Reading a binder interface on a Kaistia LprI-family protein

One glutamate stands out at this site: a negative charge on a target helix, with an aspartate close by and a greasy patch further along. The target is a lysozyme inhibitor LprI family protein from Kaistia, and the sequence shown may be only one domain of it. The binder is an 87-residue minibinder.

Target sequence: MLIWKSSAAAAILLALVTAAPASAQPAADAAATDPIDAELSRCLDSKDGESTAGMLVCLDAAYAAWDKELNTTYQALFKSLDSKSRGLLKRSQRQWVAFRDAERKFWQAPWTAGRGTLINVTLDQANVDLVKSRVLALRSYSNP
Starting binder sequence: MSKKKIKIKLVFELDPPKDKKEARKLRREIFMGIMQAQKIAASLEDVEVDLKEMELRFKGAKKPYKFDIDKLDLDKLAKVILKNIKR

Co-folded model of the target and the binder:
Amino acid sequence: MLIWKSSAAAAILLALVTAAPASAQPAADAAATDPIDAELSRCLDSKDGESTAGMLVCLDAAYAAWDKELNTTYQALFKSLDSKSRGLLKRSQRQWVAFRDAERKFWQAPWTAGRGTLINVTLDQANVDLVKSRVLALRSYSNP
Amino acid sequence: MSKKKIKIKLVFELDPPKDKKEARKLRREIFMGIMQAQKIAASLEDVEVDLKEMELRFKGAKKPYKFDIDKLDLDKLAKVILKNIKR
């Protein structure tokens, strides 16, 4: 036993956590150019971010902003495509919407009850990230 | 199939924040750090990771503050951070 085995695994995981913050550094730099991320950061750094409820309001607003951006981005990509590619994009987007809705239902299942407020904010952040990642993916198809 | 099991404890060694604005940023940074650790733990294949224990250690303080990540109340975390604003 076992602490030094756990310490070796913990050292590996700590190195991975350190590497993950390093890779998040480029994402933070990219976020500096996106007004939606800038507004989320401003909201979370404000007095509204002092409470869990205020943090959730900030995140819900960011979700709404990314959802609007998703619709705009999808429509622009759709208009730029030939009819066969449009059909495939429409099917892809329909499957993504179904996945998003299933994830949101799963996050509200009984496993989340009684676990403190961290889980609520974590899942709301995951909700924002889910939509943002789809926007970024669709943008990438317009700028190969 | 038996999985390897590991236990991870998160320790945050912190300078006391100078004011409420810095305390809000610190809480957000701690929250983001926890999320990153959970994401990495979940991405590990063939390993069951216990990531439940967390401590905040403020420089100059004699005792750490201990938390259970699975039941972490972010408002309680905020109160601890505010209590440790530099005097």

The glutamate is Glu50 of the target, and the aspartate is Asp45. In the starting design, Arg24 and Arg28 on the binder's first helix form salt bridges with Glu50 and Asp45 respectively. Further along that helix, Phe31 and Met35 lie against the target's Leu118, Val121, Thr122 and Gln125. On the other side, the binder's Leu72 shares backbone hydrogen bonds with the target's Thr117 and Leu118, the backbone of Leu74 bonds to Thr117, and the side chain of Asp75 bonds to Thr52.

Structures and outcomes here are all computed, not measured: each verdict on binding comes from a structure prediction model's rating of the interface. Each design below changes the baseline, meaning the best design so far. Try to guess each answer before reading the solution.

1. Problem: The edit is K7V, on the binder's first strand. Lys7 has no steady contact with the target. What happens when its positive charge gives way to a small greasy side chain? Solution: Predicted binding holds level, and the baseline stays as it was. Val7 finds no steady partner either, although the modelled pose shifts. A side chain that meets nothing probably has little to lose.

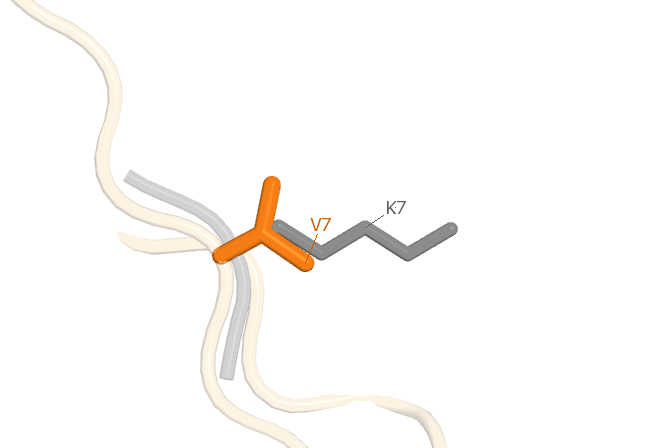
K7V, with the old side chain in gray and the new one in orange, the old binder laid onto the new pose, and no target residue close enough to be drawn. Here and below, any dashes link polar atoms that lie close in one sampled model; the text follows the consensus of the predictions, so the two can differ.

2. Problem: F31T replaces an aromatic ring in the middle of the binder's first helix. Phe31 rests against the target's Leu118, Val121 and Thr122. Can a small polar residue stand in for it? Solution: The computed score hardly moves, so the baseline keeps Phe31. Thr31 only grazes Met55 and Leu118, as its small size would suggest. Elsewhere the binder's Val11 gains contact with the target's Met1 and a backbone hydrogen bond with Leu2, which may offset the loss.

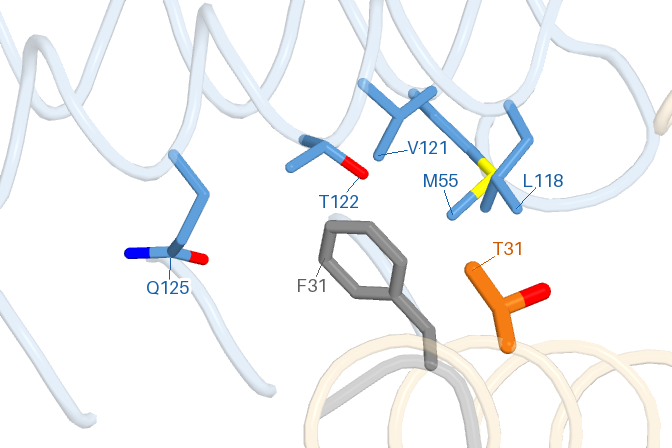
F31T, shown with the target's Met55, Leu118, Val121, Thr122 and Gln125.

3. Problem: Two edits arrive together, K71E and D73Y, in the loop before the binder's second helix. Lys71 lightly touches the target's Gly116, and Asp73 lightly touches Thr117. Does the loop accept a reversed charge and a bulky ring? Solution: There is a large predicted loss, and the baseline is unchanged. The model no longer settles on a trustworthy placement, so there are no new contacts to interpret. Nor can the damage be assigned to one edit, and the slight contacts made before don't explain its size.

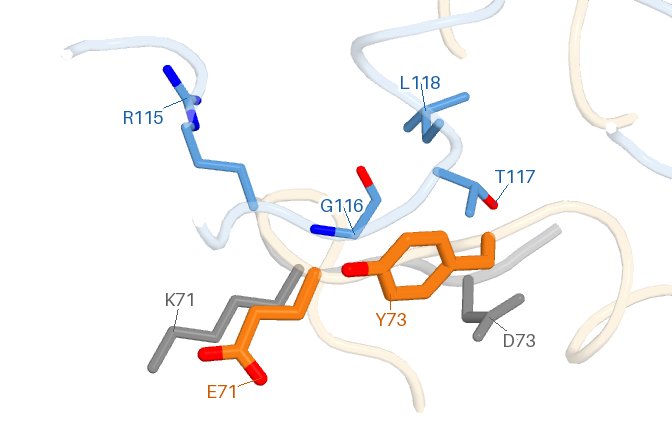
K71E and D73Y, laid onto the earlier design's pose, near the target's Arg115, Gly116, Thr117 and Leu118.

4. Problem: I40K puts a positive charge near the end of the binder's first helix, where Ile40 has no steady contact with the target. Does the new charge find a partner? Solution: It doesn't, and the modelled interaction is about as strong as before. The baseline stands. Lys40 remains without a steady contact, while the binder's Glu13 newly meets the target's Lys5 and Asp75 presses against Thr52. Those additions bring no predicted advantage.

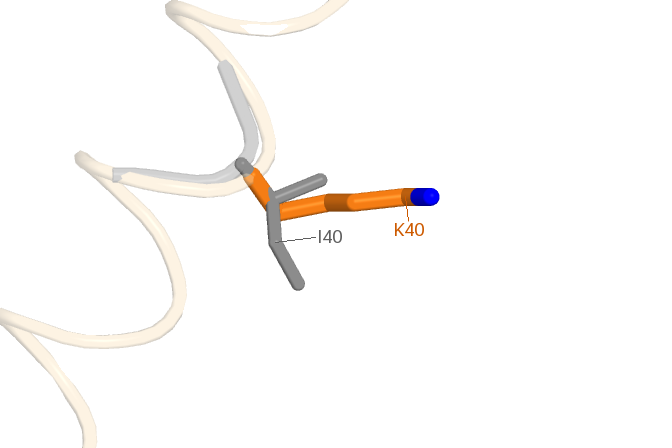
I40K, with the old binder laid onto the new pose and no target residue close enough to be drawn.

5. Problem: I40F and L74G are made together. Ile40 has no steady contact, but Leu74, at the start of the second helix, covers the target's Thr117, Leu118 and Val121, and its backbone bonds to Thr117. What does trading that side chain for glycine do, alongside a ring at position 40? Solution: The predicted loss is large, and the baseline remains in place. No reliable pose emerges, so the new contacts are unknown. Glycine has no side chain with which to cover the greasy patch, a plausible cause, but the paired edit keeps this from being proved.

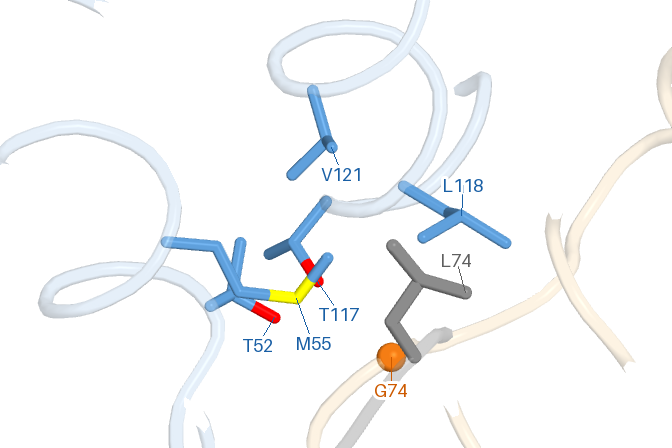
L74G, from the design that also carries I40F, with the target's Thr52, Met55, Thr117, Leu118 and Val121.

6. Problem: D75T swaps a charged side chain for a neutral one that is still polar. Asp75, on the second helix, hydrogen-bonds through its side chain to the target's Thr52, including that residue's backbone. Is being polar enough here? Solution: Apparently not, for the modelled interaction becomes far weaker and Asp75 stays in the baseline. The model finds no dependable placement for this design. With only one edit made, the effect belongs to position 75, and the likely reason is that threonine lacks aspartate's negatively charged group.

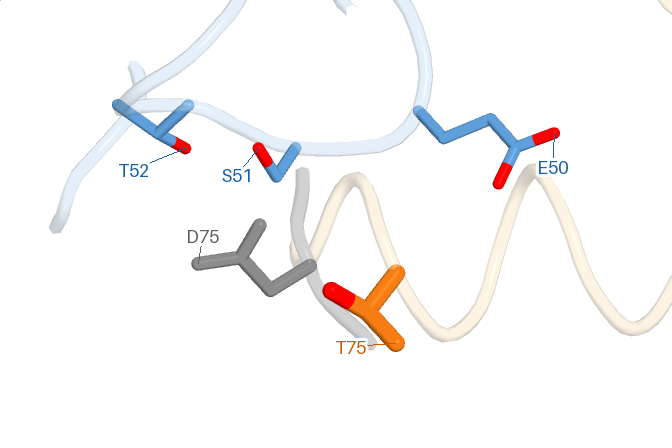
D75T, with the target's Glu50, Ser51 and Thr52.

7. Problem: K25V removes a positive charge from the first helix. Lys25 lies against the target's Asp45, an acidic residue. Does losing that charge matter? Solution: The model sees no real difference, and the baseline is kept. Val25 still touches Asp45, and the binder's Arg24 and Arg28 now lie against it too. Those neighbouring arginines probably supply enough positive charge to make Lys25 dispensable.

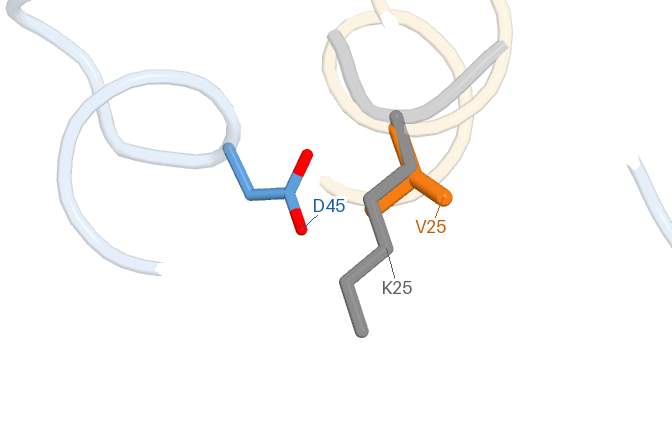
K25V, with the old binder laid onto the new pose, beside the target's Asp45.

8. Problem: L44F enlarges a greasy residue in the loop after the first helix. Leu44 of the binder has no steady contact with the target. Can a larger ring reach across? Solution: Not in this model, where predicted binding is level with the baseline, which carries on unchanged. Phe44 also lacks a steady contact. Arg28 does gain contact with the target's Asp45 as the pose shifts, but without a predicted benefit.

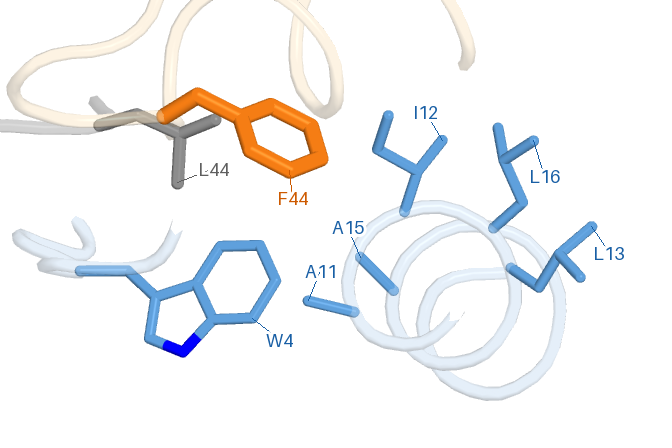
L44F, with the target's Trp4, Ala11, Ile12, Leu13, Ala15 and Leu16 drawn.

9. Problem: A78F places a large aromatic ring on the second helix. Ala78 just brushes the target's Glu50. Is there room for more, and does it help? Solution: There is a clear predicted gain, so A78F joins the baseline. Phe78 now lies firmly against Glu50. In the shifted pose, Lys20 forms a salt bridge with that same glutamate, Arg27 also rests on it, and Arg24 touches Asp45. The larger side chain probably offers more contact surface than alanine can.

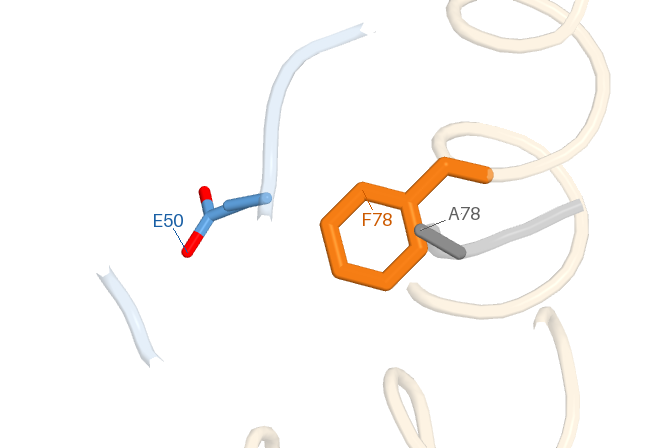
A78F, beside the target's Glu50.

10. Problem: F12I and A37V come as a pair, the first on strand 1 and the second on helix 1. Neither Phe12 nor Ala37 has a steady contact with the target. Are such positions free to change? Solution: Here the modelled interaction gets plainly weaker, and the baseline doesn't change. Ile12 and Val37 make no steady contact, while Phe31 picks up the target's Met55. The listed contacts don't account for the loss, and the two edits can't be separated.

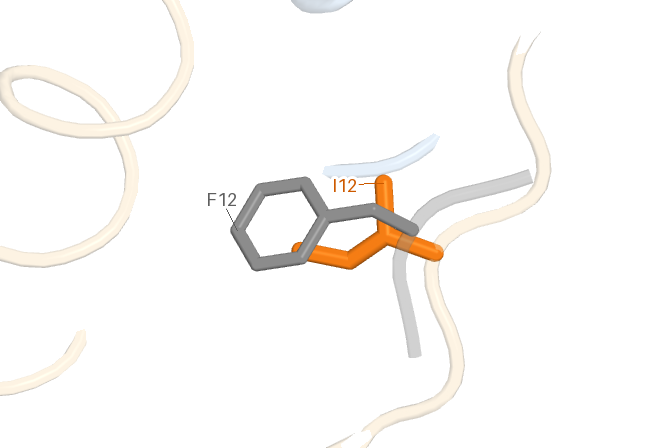
F12I, from the design that also carries A37V, with the old binder laid onto the new pose and no target residue close enough to be drawn.

11. Problem: F31W returns to the middle of the first helix, now in the baseline carrying A78F. Phe31 covers the target's Leu118, Val121 and Thr122. What does a still larger aromatic residue do? Solution: It brings a clear predicted gain, and F31W enters the baseline. Trp31 keeps those three contacts, adds Met55, Leu59 and Gln125, and hydrogen-bonds to Thr122. Arg27 loses its packing against Glu50 and Arg28 its contact with Ser41. Tryptophan's greater size likely explains the wider reach. Threonine, tried here earlier, held level, so an aromatic ring looks helpful rather than essential.

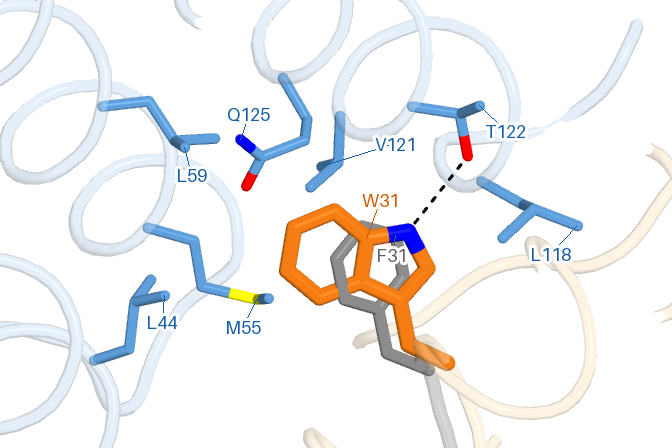
F31W, with the target's Leu44, Met55, Leu59, Leu118, Val121, Thr122 and Gln125.

12. Problem: I8T turns a greasy residue on the first strand into a polar one. Ile8 has no steady contact with the target in this baseline. Does its polarity matter? Solution: The prediction is a near tie, and Ile8 stays in the baseline. Thr8 makes no steady contact. The shifted pose brings the binder's Ile34 against the target's Leu118 but takes Arg24 away from Asp45, a trade that may roughly cancel out.

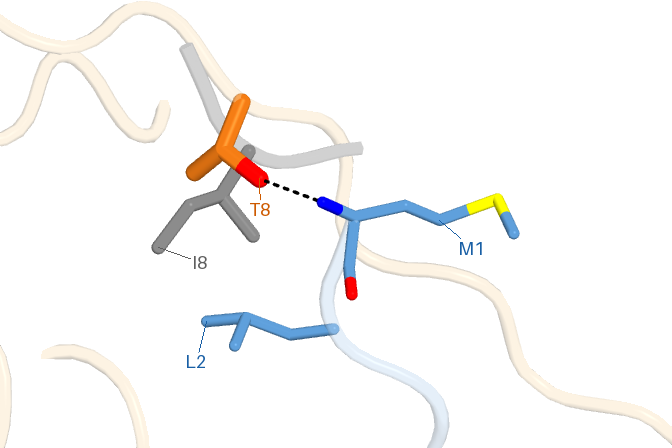
I8T, with the target's Met1 and Leu2.

13. Problem: D15E lengthens an acidic side chain near the end of the first strand. Asp15 grazes the target's Ser6. Does the same charge on a longer arm do better? Solution: Computed binding is essentially unchanged, and so is the baseline. Glu15 has no steady contact with the target. The original touch was slight, so losing it probably costs little.

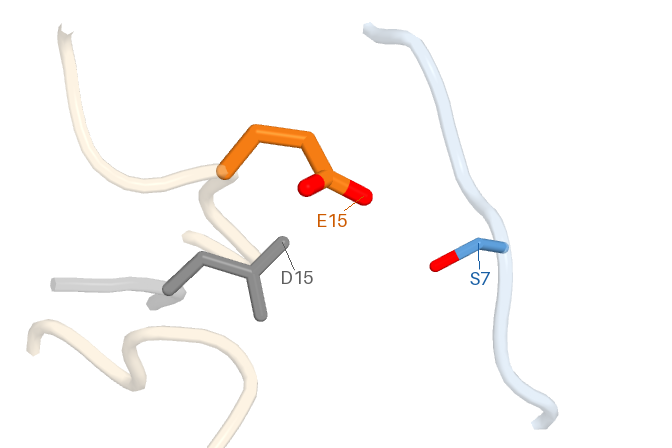
D15E, near the target's Ser7.

14. Problem: K20R and R27L are made together on the first helix. Lys20 forms a salt bridge with the target's Glu50, and the side chain of Arg27 hydrogen-bonds to the backbone of Gly49 and Glu50. One edit keeps the positive charge; the other gives it up. What is the net effect? Solution: The modelled interaction gets clearly stronger, and both edits pass into the baseline. Arg20 keeps the salt bridge and also packs against Glu50, where Leu27 now rests as well. Arg28 gains hydrogen bonds to Ser41, while Lys25 leaves Asp45 and Trp31 loses its packing on Thr122. Retained charge at position 20 may help, but no design separates the two edits.

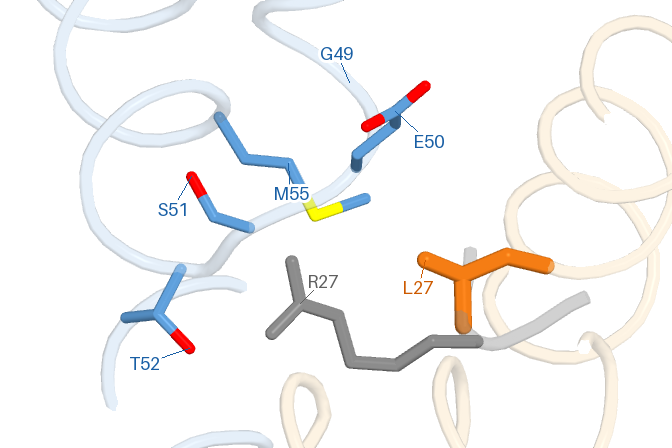
R27L, from the design that also carries K20R, with the target's Gly49, Glu50, Ser51, Thr52 and Met55.

15. Problem: Q36L makes a polar position on the first helix greasy. Gln36 has no steady contact with the target. Does anything change at the interface? Solution: The prediction stays flat, and the baseline goes forward as it was. Leu36 also lacks a steady contact. Arg28 loses its side-chain hydrogen bond and packing with the target's Ser41, which suggests that those contacts carry little weight in the model.

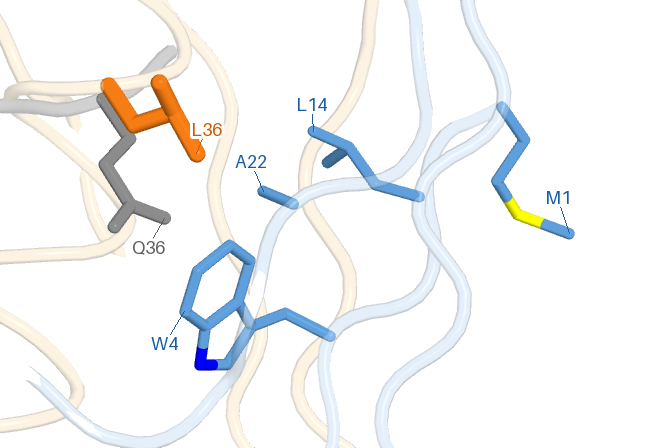
Q36L, with the target's Trp4, Leu14, Met1 and Ala22 drawn.

16. Problem: I8T is tried again, in a baseline that now carries A78F, F31W, K20R and R27L. This time Ile8 does have a partner, the target's Trp4. Does the edit matter more now? Solution: Once more the model calls it about even, and the baseline keeps Ile8. Thr8 touches the target's Leu13 instead, and Met35 loses its contact with Gln125. One modest contact replacing another may explain the balance.

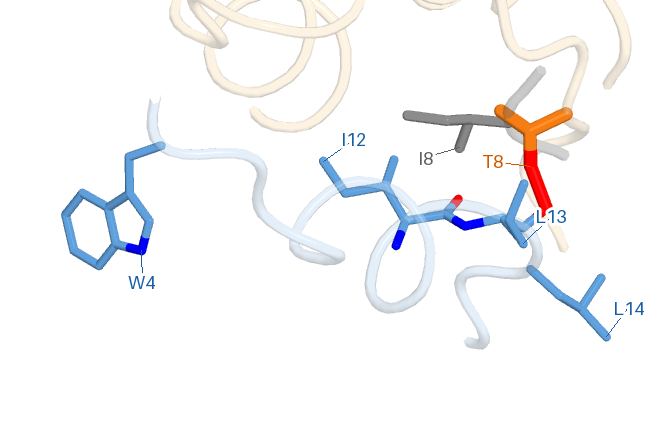
I8T in the later baseline, with the target's Trp4, Ile12, Leu13 and Leu14.

17. Problem: E29D and D75M are combined. Glu29 on the first helix has no steady contact, while Asp75 hydrogen-bonds to the target's Thr52 and its backbone, and packs against it. Can a long greasy side chain replace those bonds? Solution: The predicted loss is large, and neither edit is kept. Met75 lies against Glu50 and Ser51 instead, Leu27 leaves Glu50, and Arg28 loses its bond to the backbone of Ser41. Methionine, like threonine before it, lacks aspartate's charge, which likely matters. E29D was never tested alone, so its share is unknown.

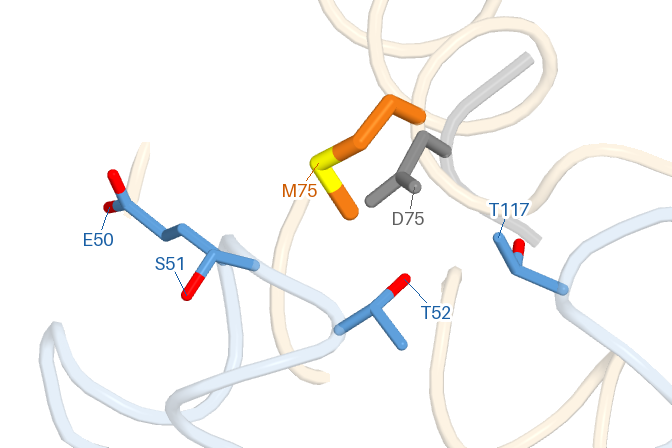
D75M, from the design that also carries E29D, with the target's Glu50, Ser51, Thr52 and Thr117.

The overall best is the design carrying A78F, F31W, K20R and R27L, with a large predicted gain over the start.

Final binder sequence: MSKKKIKIKLVFELDPPKDRKEARKLLREIWMGIMQAQKIAASLEDVEVDLKEMELRFKGAKKPYKFDIDKLDLDKLFKVILKNIKR

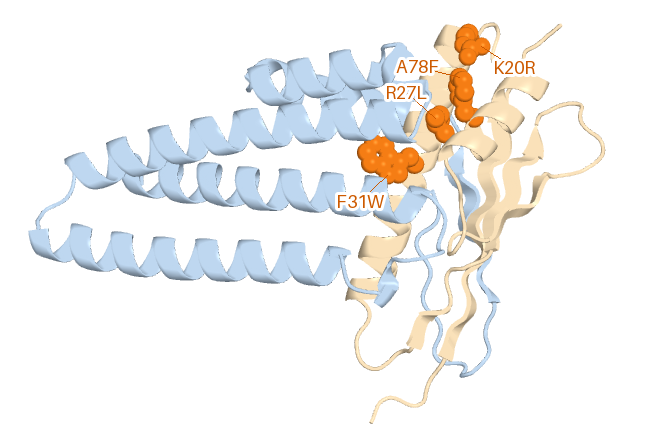
The whole final complex, with the target in pale blue, the binder in pale orange, and the side chains that differ from the start as orange spheres.

What does this target want from a binder? The predictions favor keeping aspartate at position 75, facing the target's Thr52; neither threonine nor methionine served there, though methionine came with a second edit. They favor a broad aromatic residue at position 31, over Met55, Leu59 and Val121, and a large ring rather than alanine at 78, beside Glu50.

Around the acidic pair, Arg24 and Arg28 hold salt bridges with Glu50 and Asp45 in the final model. Neither was edited, so keeping them is sensible but untested. Arginine at 20 with leucine at 27 is favored as a pair, not as two separate lessons. Lys25 appears replaceable.

Next to the target's Thr117 and Leu118, the safer course is to leave the binder's 71 to 74 stretch alone. Glycine at 74, and glutamate at 71 with tyrosine at 73, appeared only in designs with large predicted losses, though each loss involved paired edits. Finally, positions without target contact often tolerated change, but the F12I and A37V pair shows that they are not always free.